The starting design is an antibody Fv directed at nuclear transport factor 2 from Rhizoctonia solani. It sits across a helical face of the target and the loops beside it. Every structure and outcome here is a computational prediction, and none has been measured.

The target sequence is: MASPTPAQITDQLATFYYASLSGDRSQLANIYKDGSTLSWEGAQFQGPPAILEKIKAFPEGVQFKVTTKDFQICGDKMLVLVTGQLITDPNAQPLHFSQSFVLAGDGVGGFYVANDIFRLNYG

The starting design is: VH: EVQLVESGGNLVQPGGSLRLSCEVSGFKAGIYPMSWVRQAPGQGLEWLSIIWTDGDTNYAESVKDRFTISRPDSKNTLYLQMNSLRAEDTGTYFCARSFVLPRPRNDVWGQGTTVTVSS VL: DIQMTQSPSSLSASVGDRVTITCQASQDVGKRLNWYQQKPGKAPKLLIYGASTRATGVSSKFSGSGSGTHFTLTISSLQPEDIATYYCQQIYTSPPSFGGGTKVEIK

Computed backbone of the complex, before any changes:
């Protein structure tokens, strides 16, 4: 099928996003639009330049391991929840995280990340 | 640098088999859907198959049950196993990288490998 | 399956001419339409996706328009490096079929 299913969109988003965070972070500009927002540990960033500036500020060598990914269709939007591990040092215990995405329609049949919330899970 | 390089094209008799390879450089093959597209001599492009990031596959009806797309995690390489080859399978075979956000497209292509099916 | 019909099948134009190529779908595909350029002896290259969005690094002389069943690719000022066959592809449904191509040459 040329058109991906919601499950395939979810899988591709998660795979692309975390591979980009561990590698070439500049590629993430392509999934956001001017109205997109990122909440990272409570701090707010709006638009691709501010979002990318925050993402590029992460330490190099950080690796992400996705544990679960789920989706729900919410009207014309899609909610994605990802849980996983963040590995900053191979000799340290992994941190656990949750990240939610809202994929919104772009008005012409495509999707972009409209909302993006990242949280470390303590405890 | 992002690059796709196909290999394995050869002369083969009708009914024969051939395995094409696509070596992926500059990205991990598993993070994008990957496709095969062919072009008969002097003809247009024909989509053949895709493997999605979750491992699910789709095939054109013309090659279904004869061709198998695969992407073993350990090798950063896309394969096309072609069985029961026919004269109409003659052509240049391209691998392509796909991306679906915001919309599906084939954004990186290899230069192709040529398959000739002839007695 | 969705049939994609391109016209003309070939054309010759002078350097500097504005060139328009059309693509017709047998049913409504919305804006799920890509354009590719294939220079002689080379691999295809993505030009336009989503009917009108230029791929990264593609010259602004290429523009796409259309929705539904009728689409156009325009080359604003034809140059020798634009000698190629141009293909449309619908990505609305499987199989993601290509048009038959339009071969563009210089007079």
């Amino acid at each position: 099928m040329a058109s991906p299913t919601p499950a395939q969109i979810t899988d591709q988003l998660a795979t692309f996003y975390y591979a980009s965070l561990s590698g070439d972070r500049s590629q993430l500009a392509n999934i956001y639009k001017d109205g997109s927002t990122l909440s990272w540990e409570g701090a707010q960033f709006q638009g691709p330049p501010a979002i990318l500036e925050k993402i590029k500020a992460f330490p190099e060598g950080v690796q992400f391991k996705v544990t679960t990914k789920d989706f729900q269709i919410c009207g014309d939007k899609m909610l994605v929840l990802v849980t996983g591990q963040l590995i900053t040092d191979p000799n340290a215990q992994p941190l656990h995280f949750s990240q939610s995405f809202v994929l919104a329609g772009d008005g012409v049949g495509g999707f972009y990340v409209a909302n993006d919330i990242f949280r470390l899970n303590y405890g | 640098e992002v690059q796709l390089v196909e290999s394995g094209g050869n002369l083969v008799q009708p009914g024969g088999s051939l395995r094409l390879s696509c070596e992926v450089s500059g990205f991990k093959a598993g993070i994008y859907p990957m496709s095969w597209v062919r072009q008969a001599p002097g003809q247009g492009l024909e989509w053949l198959s895709i493997i999605w990031t979750d491992g699910d596959t789709n095939y054109a009806e013309s090659v279904k049950d004869r061709f198998t797309i695969s992407r073993p995690d350990s090798k950063n390489t896309l394969y096309l196993q072609m069985n029961s080859l026919r004269a109409e399978d003659t052509g240049t075979y391209f691998c392509a990288r796909s991306f679906v956000l915001p919309r599906p497209r084939n954004d990186v292509w290899g230069q192709g490998t040529t398959v000739t099916v002839s007695s | 399956d969705i049939q994609m019909t391109q016209s003309p099948s070939s054309l010759s134009a002078s350097v500097g001419d504005r060139v328009t190529i059309t693509c017709q779908a047998s049913q409504d595909v919305g804006k799920r339409l890509n354009w590719y350029q294939q220079k002689p002896g080379k691999a295809p290259k993505l030009l336009i996706y989503g009917a009108s969005t230029r791929a990264t690094g593609v010259s602004s002389k290429f523009s796409g328009s259309g929705s539904g069943t009728h689409f156009t690719l325009t080359i604003s000022s034809l140059q020798p490096e634009d000698i190629a066959t141009y293909y449309c592809q619908q990505i609305y449904t499987s199989p993601p079929s290509f048009g038959g191509g339009t071969k563009v040459e210089i007079k």

Numbering runs sequentially along each chain. Binder residues are marked VH or VL, and unmarked residues belong to the target.

CDR-H1 lies on the helical surface around Thr15 and Phe16, while CDR-H2 covers the N-terminal segment and Asp11. From CDR-H3, VH Leu101 reaches a hydrophobic patch formed by Leu13, Ile31 and Phe111, and VH Arg103 makes a salt bridge with Asp106. VL touches the N-terminus and Val108.

We begin with VH P33L/F99G/P102L. VH Pro33 rests on Gln12, VH Phe99 on Gln12 and Phe16, and VH Pro102 shares a backbone hydrogen bond with Phe111. The modelled interface deteriorates sharply, and no reliable pose emerges. Losing an aromatic ring and two prolines may loosen the loops, though the effects cannot be separated.

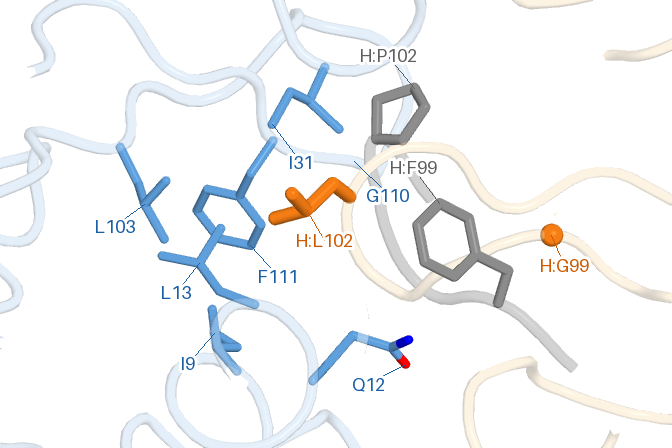
VH P102L and F99G near Gln12, Leu13 and Phe111, with old side chains gray, new ones orange and target residues blue. Here and below, any dashes link polar atoms that lie close in one sampled model; the text goes by what most predictions agree on, which may be fewer bonds.

Next comes VL I91Y, in CDR-L3, where the isoleucine only grazes Ala2 and Ser3. This is predicted to stabilize the complex, and it becomes the current lead. The tyrosine hydrogen-bonds to the backbone of Val108, and its own backbone bonds to Ser3. Its length and hydroxyl probably let it link two target loops.

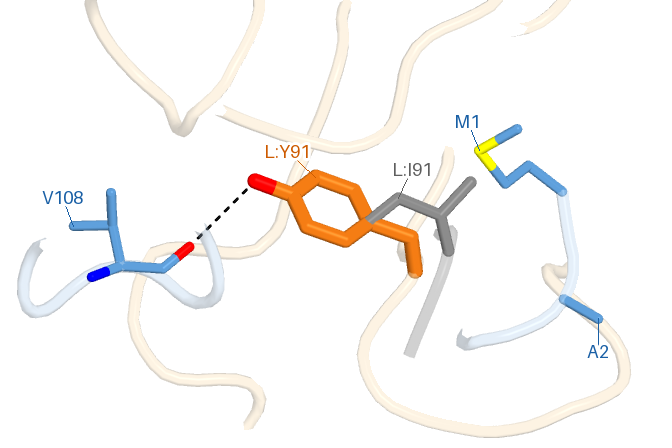
VL I91Y with Met1, Ala2 and Val108.

In VH I31L/L101Y/R105Y, VH Ile31 covers Thr15 and Ala19, VH Leu101 occupies the hydrophobic patch, and VH Arg105 brushes Met1. The candidate is predicted to destabilize the complex severely. VH Tyr101 reaches further, to Leu103, but VH Leu31 loses Ala19 and VH Tyr32 leaves Phe16 and Gln27. The extra bulk in the patch may pull CDR-H1 out of place.

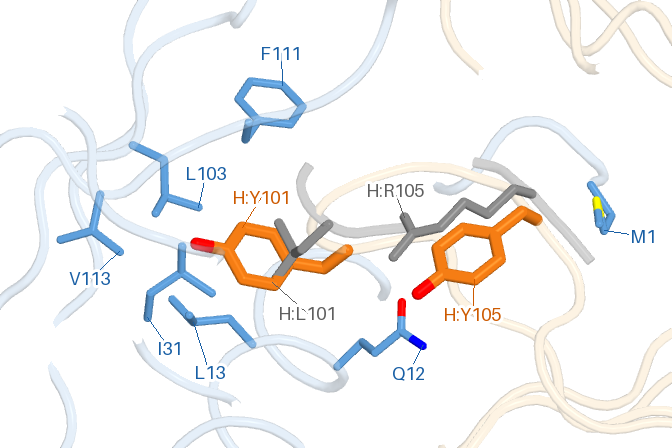
VH L101Y and R105Y with Met1, Leu13, Ile31, Leu103 and Phe111.

Now consider VH R103F alone. The arginine pairs with Asp106 and lies against Val108 and Gly110, though it is also near the like-charged Lys33. The modelled interface deteriorates greatly, leaving no dependable pose. In this setting the loop may rely on the salt bridge, which phenylalanine cannot supply.

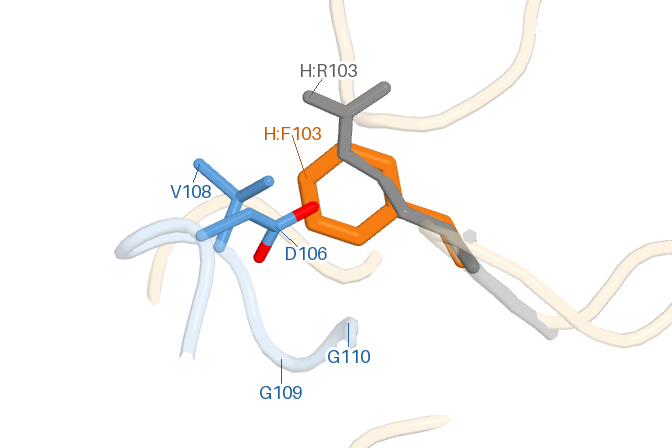
VH R103F laid onto the earlier design's pose, beside Asp106, Val108 and Gly110.

VH Y32Q/T53S/L101P touches three heavy-chain loops. VH Tyr32 contacts Phe16 and Gln27, VH Thr53 hydrogen-bonds to Asp11 and the Gln12 backbone, and VH Leu101 sits in its patch. The prediction is a strongly destabilized complex with an uncertain pose. Each replacement is smaller, so lost packing is a plausible cause.

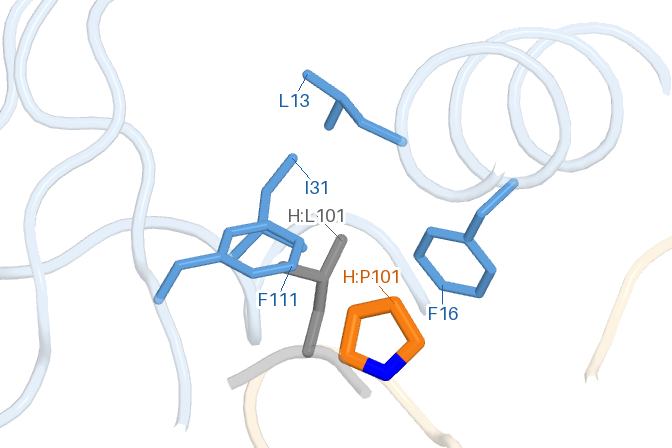
VH L101P with Leu13, Phe16, Ile31 and Phe111.

With VH P33L/I50F/T53Y, each side chain grows. The originals are VH Pro33 on Gln12, VH Ile50 on Met1, and VH Thr53 bonded to Asp11 and Gln12. The modelled interface deteriorates badly and cannot be placed with confidence. Crowding against the helix could explain this.

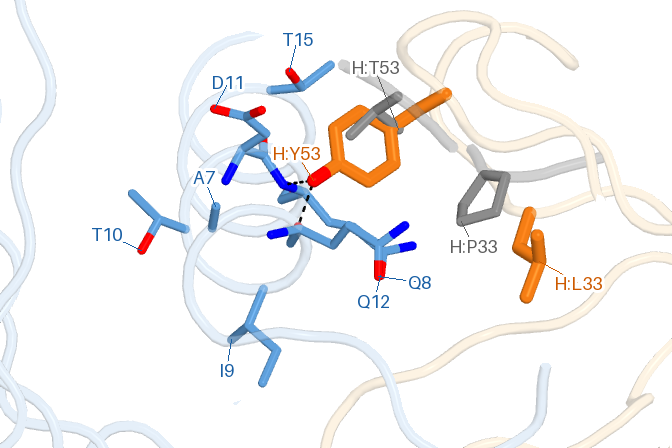
VH T53Y and P33L beside Gln8, Asp11, Gln12 and Thr15.

VH T53N/V100A/P104S changes that threonine again, along with VH Val100, which contacts Met1, Pro4 and Gln12, and VH Pro104, which contacts Met1. Together they are predicted to destabilize the complex heavily. With no trustworthy pose, we can only suspect altered hydrogen bonding and a looser CDR-H3.

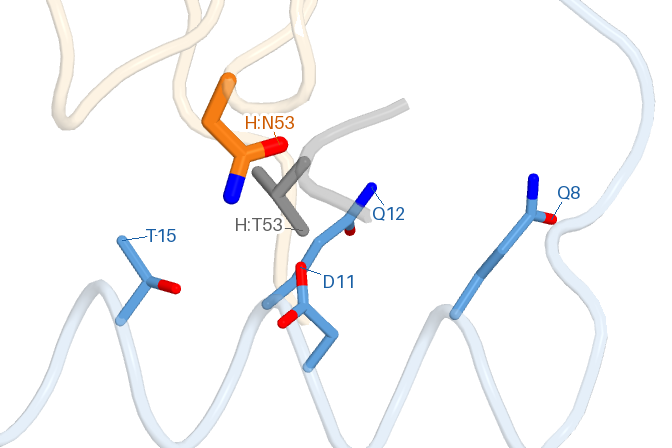
VH T53N with Gln8, Asp11, Gln12 and Thr15.

VH I31A trims the side chain that lies over Thr15 and Ala19, at a position whose backbone bonds to Gln12. The modelled interface deteriorates dramatically. Alanine keeps the backbone bond but loses both packing contacts. Because nothing else is changed, this is good evidence that covering this stretch of helix matters.

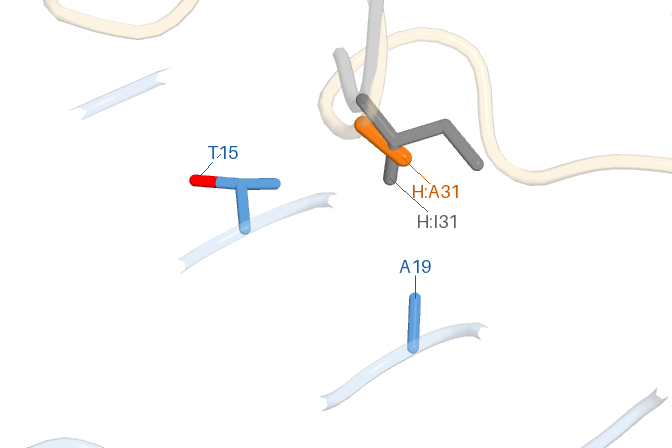
VH I31A opposite Thr15 and Ala19.

On the light chain, VL S94D replaces a serine that scarcely reaches Ala2. The predicted stability is essentially unchanged, so the current lead stays. The aspartate does pack against Ala2 and hydrogen-bond to the Ser3 backbone. Perhaps the cost of stripping water from a charged group offsets these gains.

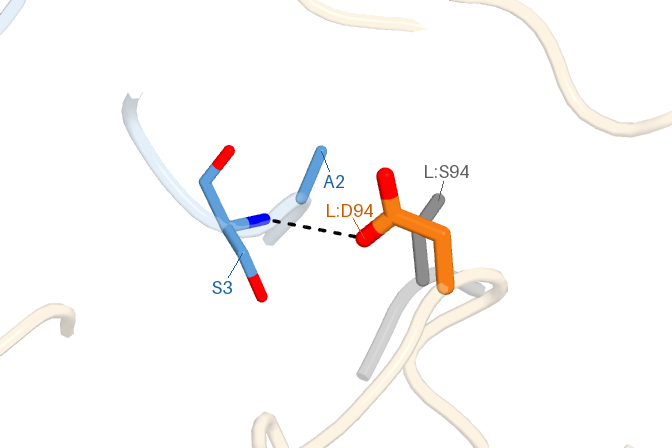
VL S94D next to Ala2 and Ser3.

The next candidate combines VH L101F/R105T with VL Y91R. It changes the leucine in the patch, the arginine skimming Met1, and the tyrosine linking Ser3 to Val108. A large destabilization is predicted. VH Phe101 adds Gln12 and Leu103, but neither VH Thr105 nor VL Arg91 holds a steady contact, and CDR-H1 loses Ala19 and Gln27. Either the missing tyrosine or the bulkier residue in the patch could be responsible.

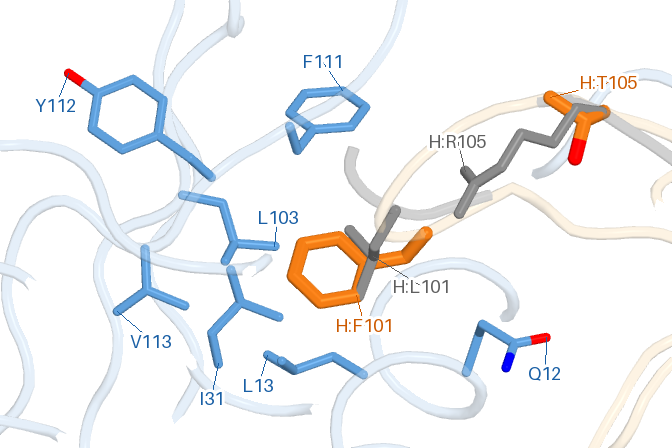
VH L101F and R105T near Leu13, Ile31, Leu103 and Phe111.

We turn to VH G30S/P102N with VL S94D. VH Gly30 hardly meets Thr15, VH Pro102 makes its backbone bond with Phe111, and VL Ser94 grazes Ala2. The modelled interface improves, and all three changes enter the current lead. VH Ser30 remains peripheral, VH Asn102 lies against Gly110, and VL Asp94 contacts Met1 and bonds to the Ala2 backbone. The backbone bond to Phe111 now comes from VH Leu101, suggesting that CDR-H3 has reseated. Since the aspartate was neutral alone, the gain probably needs at least one of the VH changes.

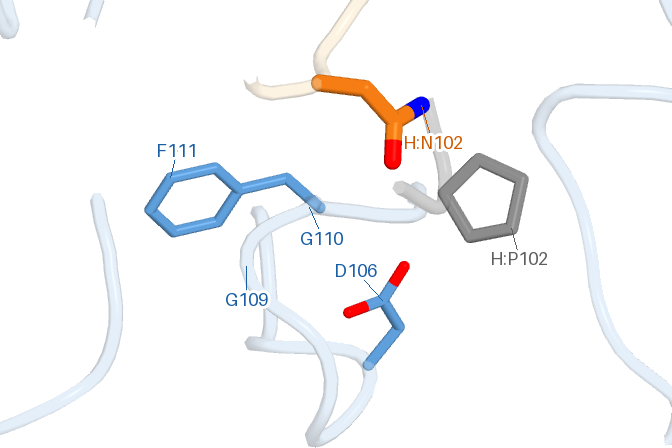
VH P102N near Gly109, Gly110 and Phe111, with the old binder laid onto the new pose.

In VH D56S/N58R/L101S, VH Asp56 is at the fringe of Gln8 and VH Asn58 rests on Met1. VH Leu101 fills the patch, its backbone bonded to Gln12 and Phe111. This candidate is predicted to destabilize the complex substantially. VH Ser56 gains a hydrogen bond to Gln8 and VH Arg58 keeps Met1, but VH Ser101 loses nearly everything the leucine held. A small polar residue probably leaves the patch unfilled.

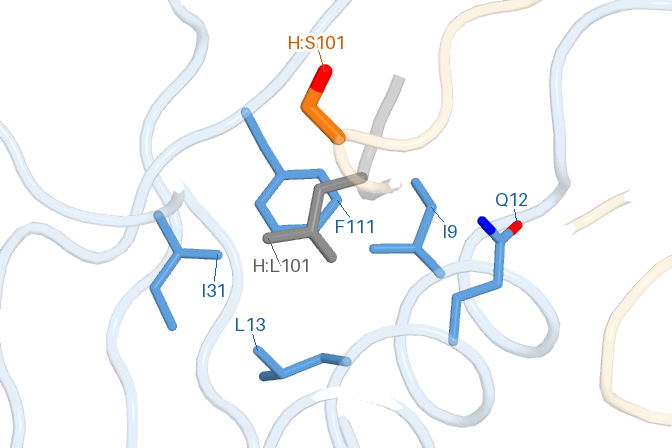
VH L101S with Gln12, Leu13, Ile31 and Phe111.

VH D56Q/L101S with VL G50Y changes the same aspartate and leucine, plus a CDR-L2 glycine just within reach of Val108. Here the modelled interface deteriorates steeply. VL Tyr50 gains Val108 and Gly109, VH Gln56 stays marginal, and VH Ser101 again vacates the patch. The serine is the likeliest shared cause, though it is never tested alone.

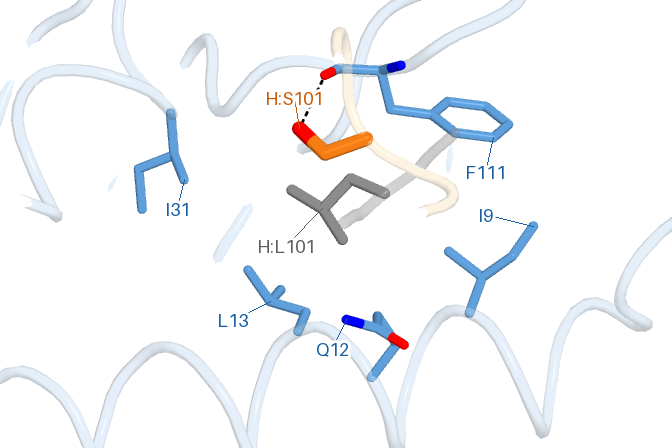
VH L101S facing Ile9, Leu13, Ile31 and Phe111.

VH W52Y swaps one aromatic residue for another in CDR-H2, where the tryptophan spans Ala2, Ser3, Pro4 and Gln8. The change is predicted to destabilize the complex. Tyrosine keeps only Pro4, so the broader indole ring seems better suited to this extended segment.

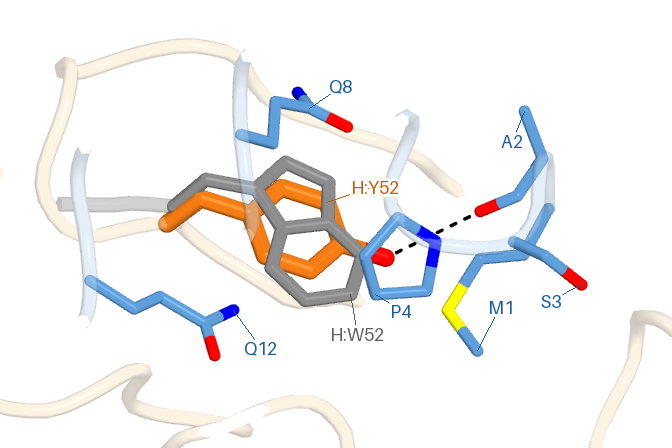
VH W52Y with Ala2, Ser3, Pro4 and Gln8.

Now take VH K28P/R103F with VL R32Y. VH Lys28 has no lasting contact, and VL Arg32 lies on Val108 and Gly109. VH Arg103 by now touches Ser3 and Gly109, bonding to the latter through its backbone. The modelled interface improves, making this the current lead. VH Phe103 packs against Ala2, Ser3 and Pro4, VL Tyr32 keeps its predecessor's partners, and VH Pro28 stays clear of the target. Nearby, VH Val100 gains Asn30 and Ile31.

Why does R103F fare differently this time? The arginine had already given up its salt bridge to Asp106, so replacing it may cost less, and a ring suits the largely nonpolar N-terminal residues. The accompanying changes may also contribute.

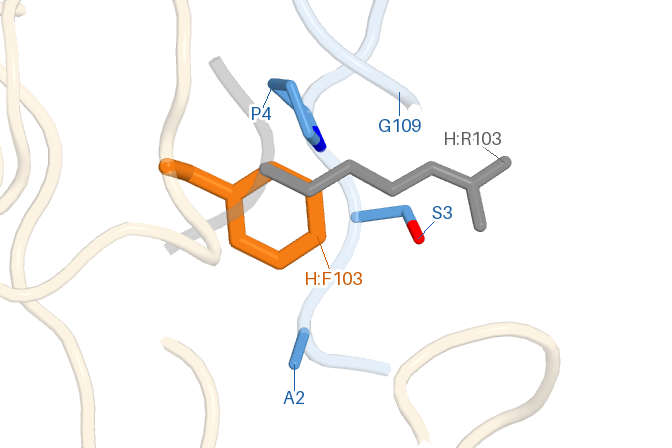
VH R103F with Ala2, Ser3, Pro4 and Gly109.

VL P96S changes a CDR-L3 proline that has no steady target contact in the current lead. The complex is predicted to be strongly destabilized. The serine touches Met1 and CDR-H1 gains hydrogen bonds, but VH Val100 loses Phe16 and Asn30. Local contacts do not explain the result; the proline may support the loop's shape or the pairing of VH with VL.

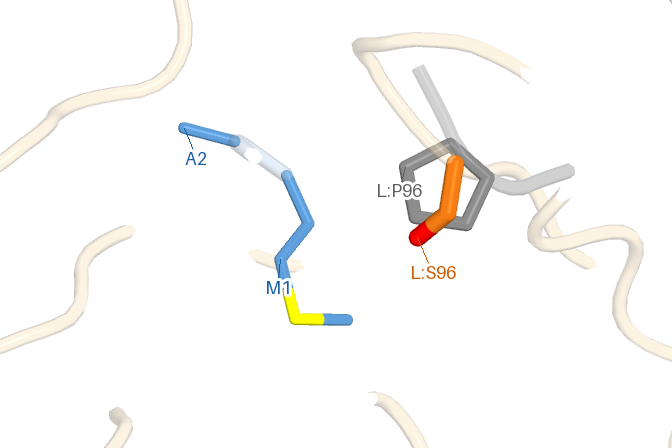
VL P96S near Met1 and Ala2.

In VH D56M/F103M with VL Y32H, VH Asp56 now hydrogen-bonds to Gln8, VH Phe103 covers Ala2 through Pro4, and VL Tyr32 covers Val108 and Gly109. The modelled interface deteriorates. VH Met56 cannot keep the hydrogen bond, VH Met103 trades Ala2 for Gly109, and VL His32 retains only Val108. Several small losses probably add up.

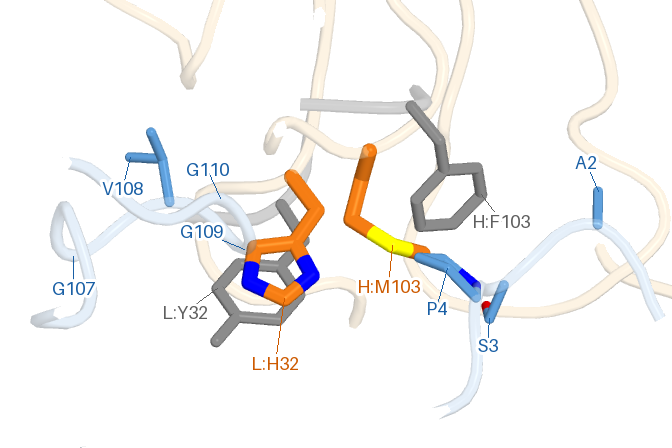
VH F103M and VL Y32H with Ala2, Ser3, Pro4, Val108 and Gly109.

The best design overall therefore carries VH K28P/G30S/P102N/R103F and VL R32Y/I91Y/S94D. It is predicted to form a far more stable complex than the starting design, and its modelled interface is a confident one.

Its sequence is: VH: EVQLVESGGNLVQPGGSLRLSCEVSGFPASIYPMSWVRQAPGQGLEWLSIIWTDGDTNYAESVKDRFTISRPDSKNTLYLQMNSLRAEDTGTYFCARSFVLNFPRNDVWGQGTTVTVSS VL: DIQMTQSPSSLSASVGDRVTITCQASQDVGKYLNWYQQKPGKAPKLLIYGASTRATGVSSKFSGSGSGTHFTLTISSLQPEDIATYYCQQYYTDPPSFGGGTKVEIK

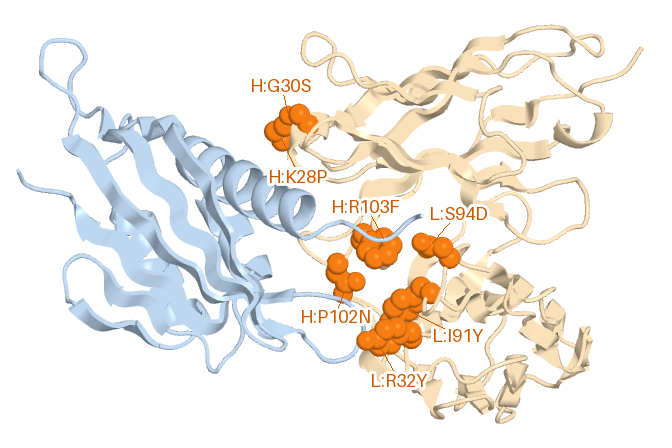
The final complex, with the target pale blue, the binder pale orange and side chains that differ from the start as orange spheres.

So what does this target want? On the helical face, the predictions favor a substantial hydrophobic side chain over Thr15, Phe16 and Ala19, as VH Ile31 provides. They favor leucine at VH 101, against Leu13 and Phe111, and threonine at VH 53, bonded to Asp11 and Gln12. Every candidate replacing either of those two fared much worse, although always with other changes present.

On the target's loops, the predictions favor aromatic rings. VH Trp52 covers the N-terminal segment, joined by VH Phe103 in a setting where the Asp106 salt bridge is already gone. VL Tyr91 hydrogen-bonds to the Val108 backbone, with VL Tyr32 packed alongside.

The models argue against shrinking VH Ile31 or VH Trp52, putting a small polar residue or a bulky ring into the hydrophobic patch, and removing VL Pro96 just because it makes no contact. They also caution against judging a change by its new contacts alone, since the same replacement can fare very differently once its neighbors have changed.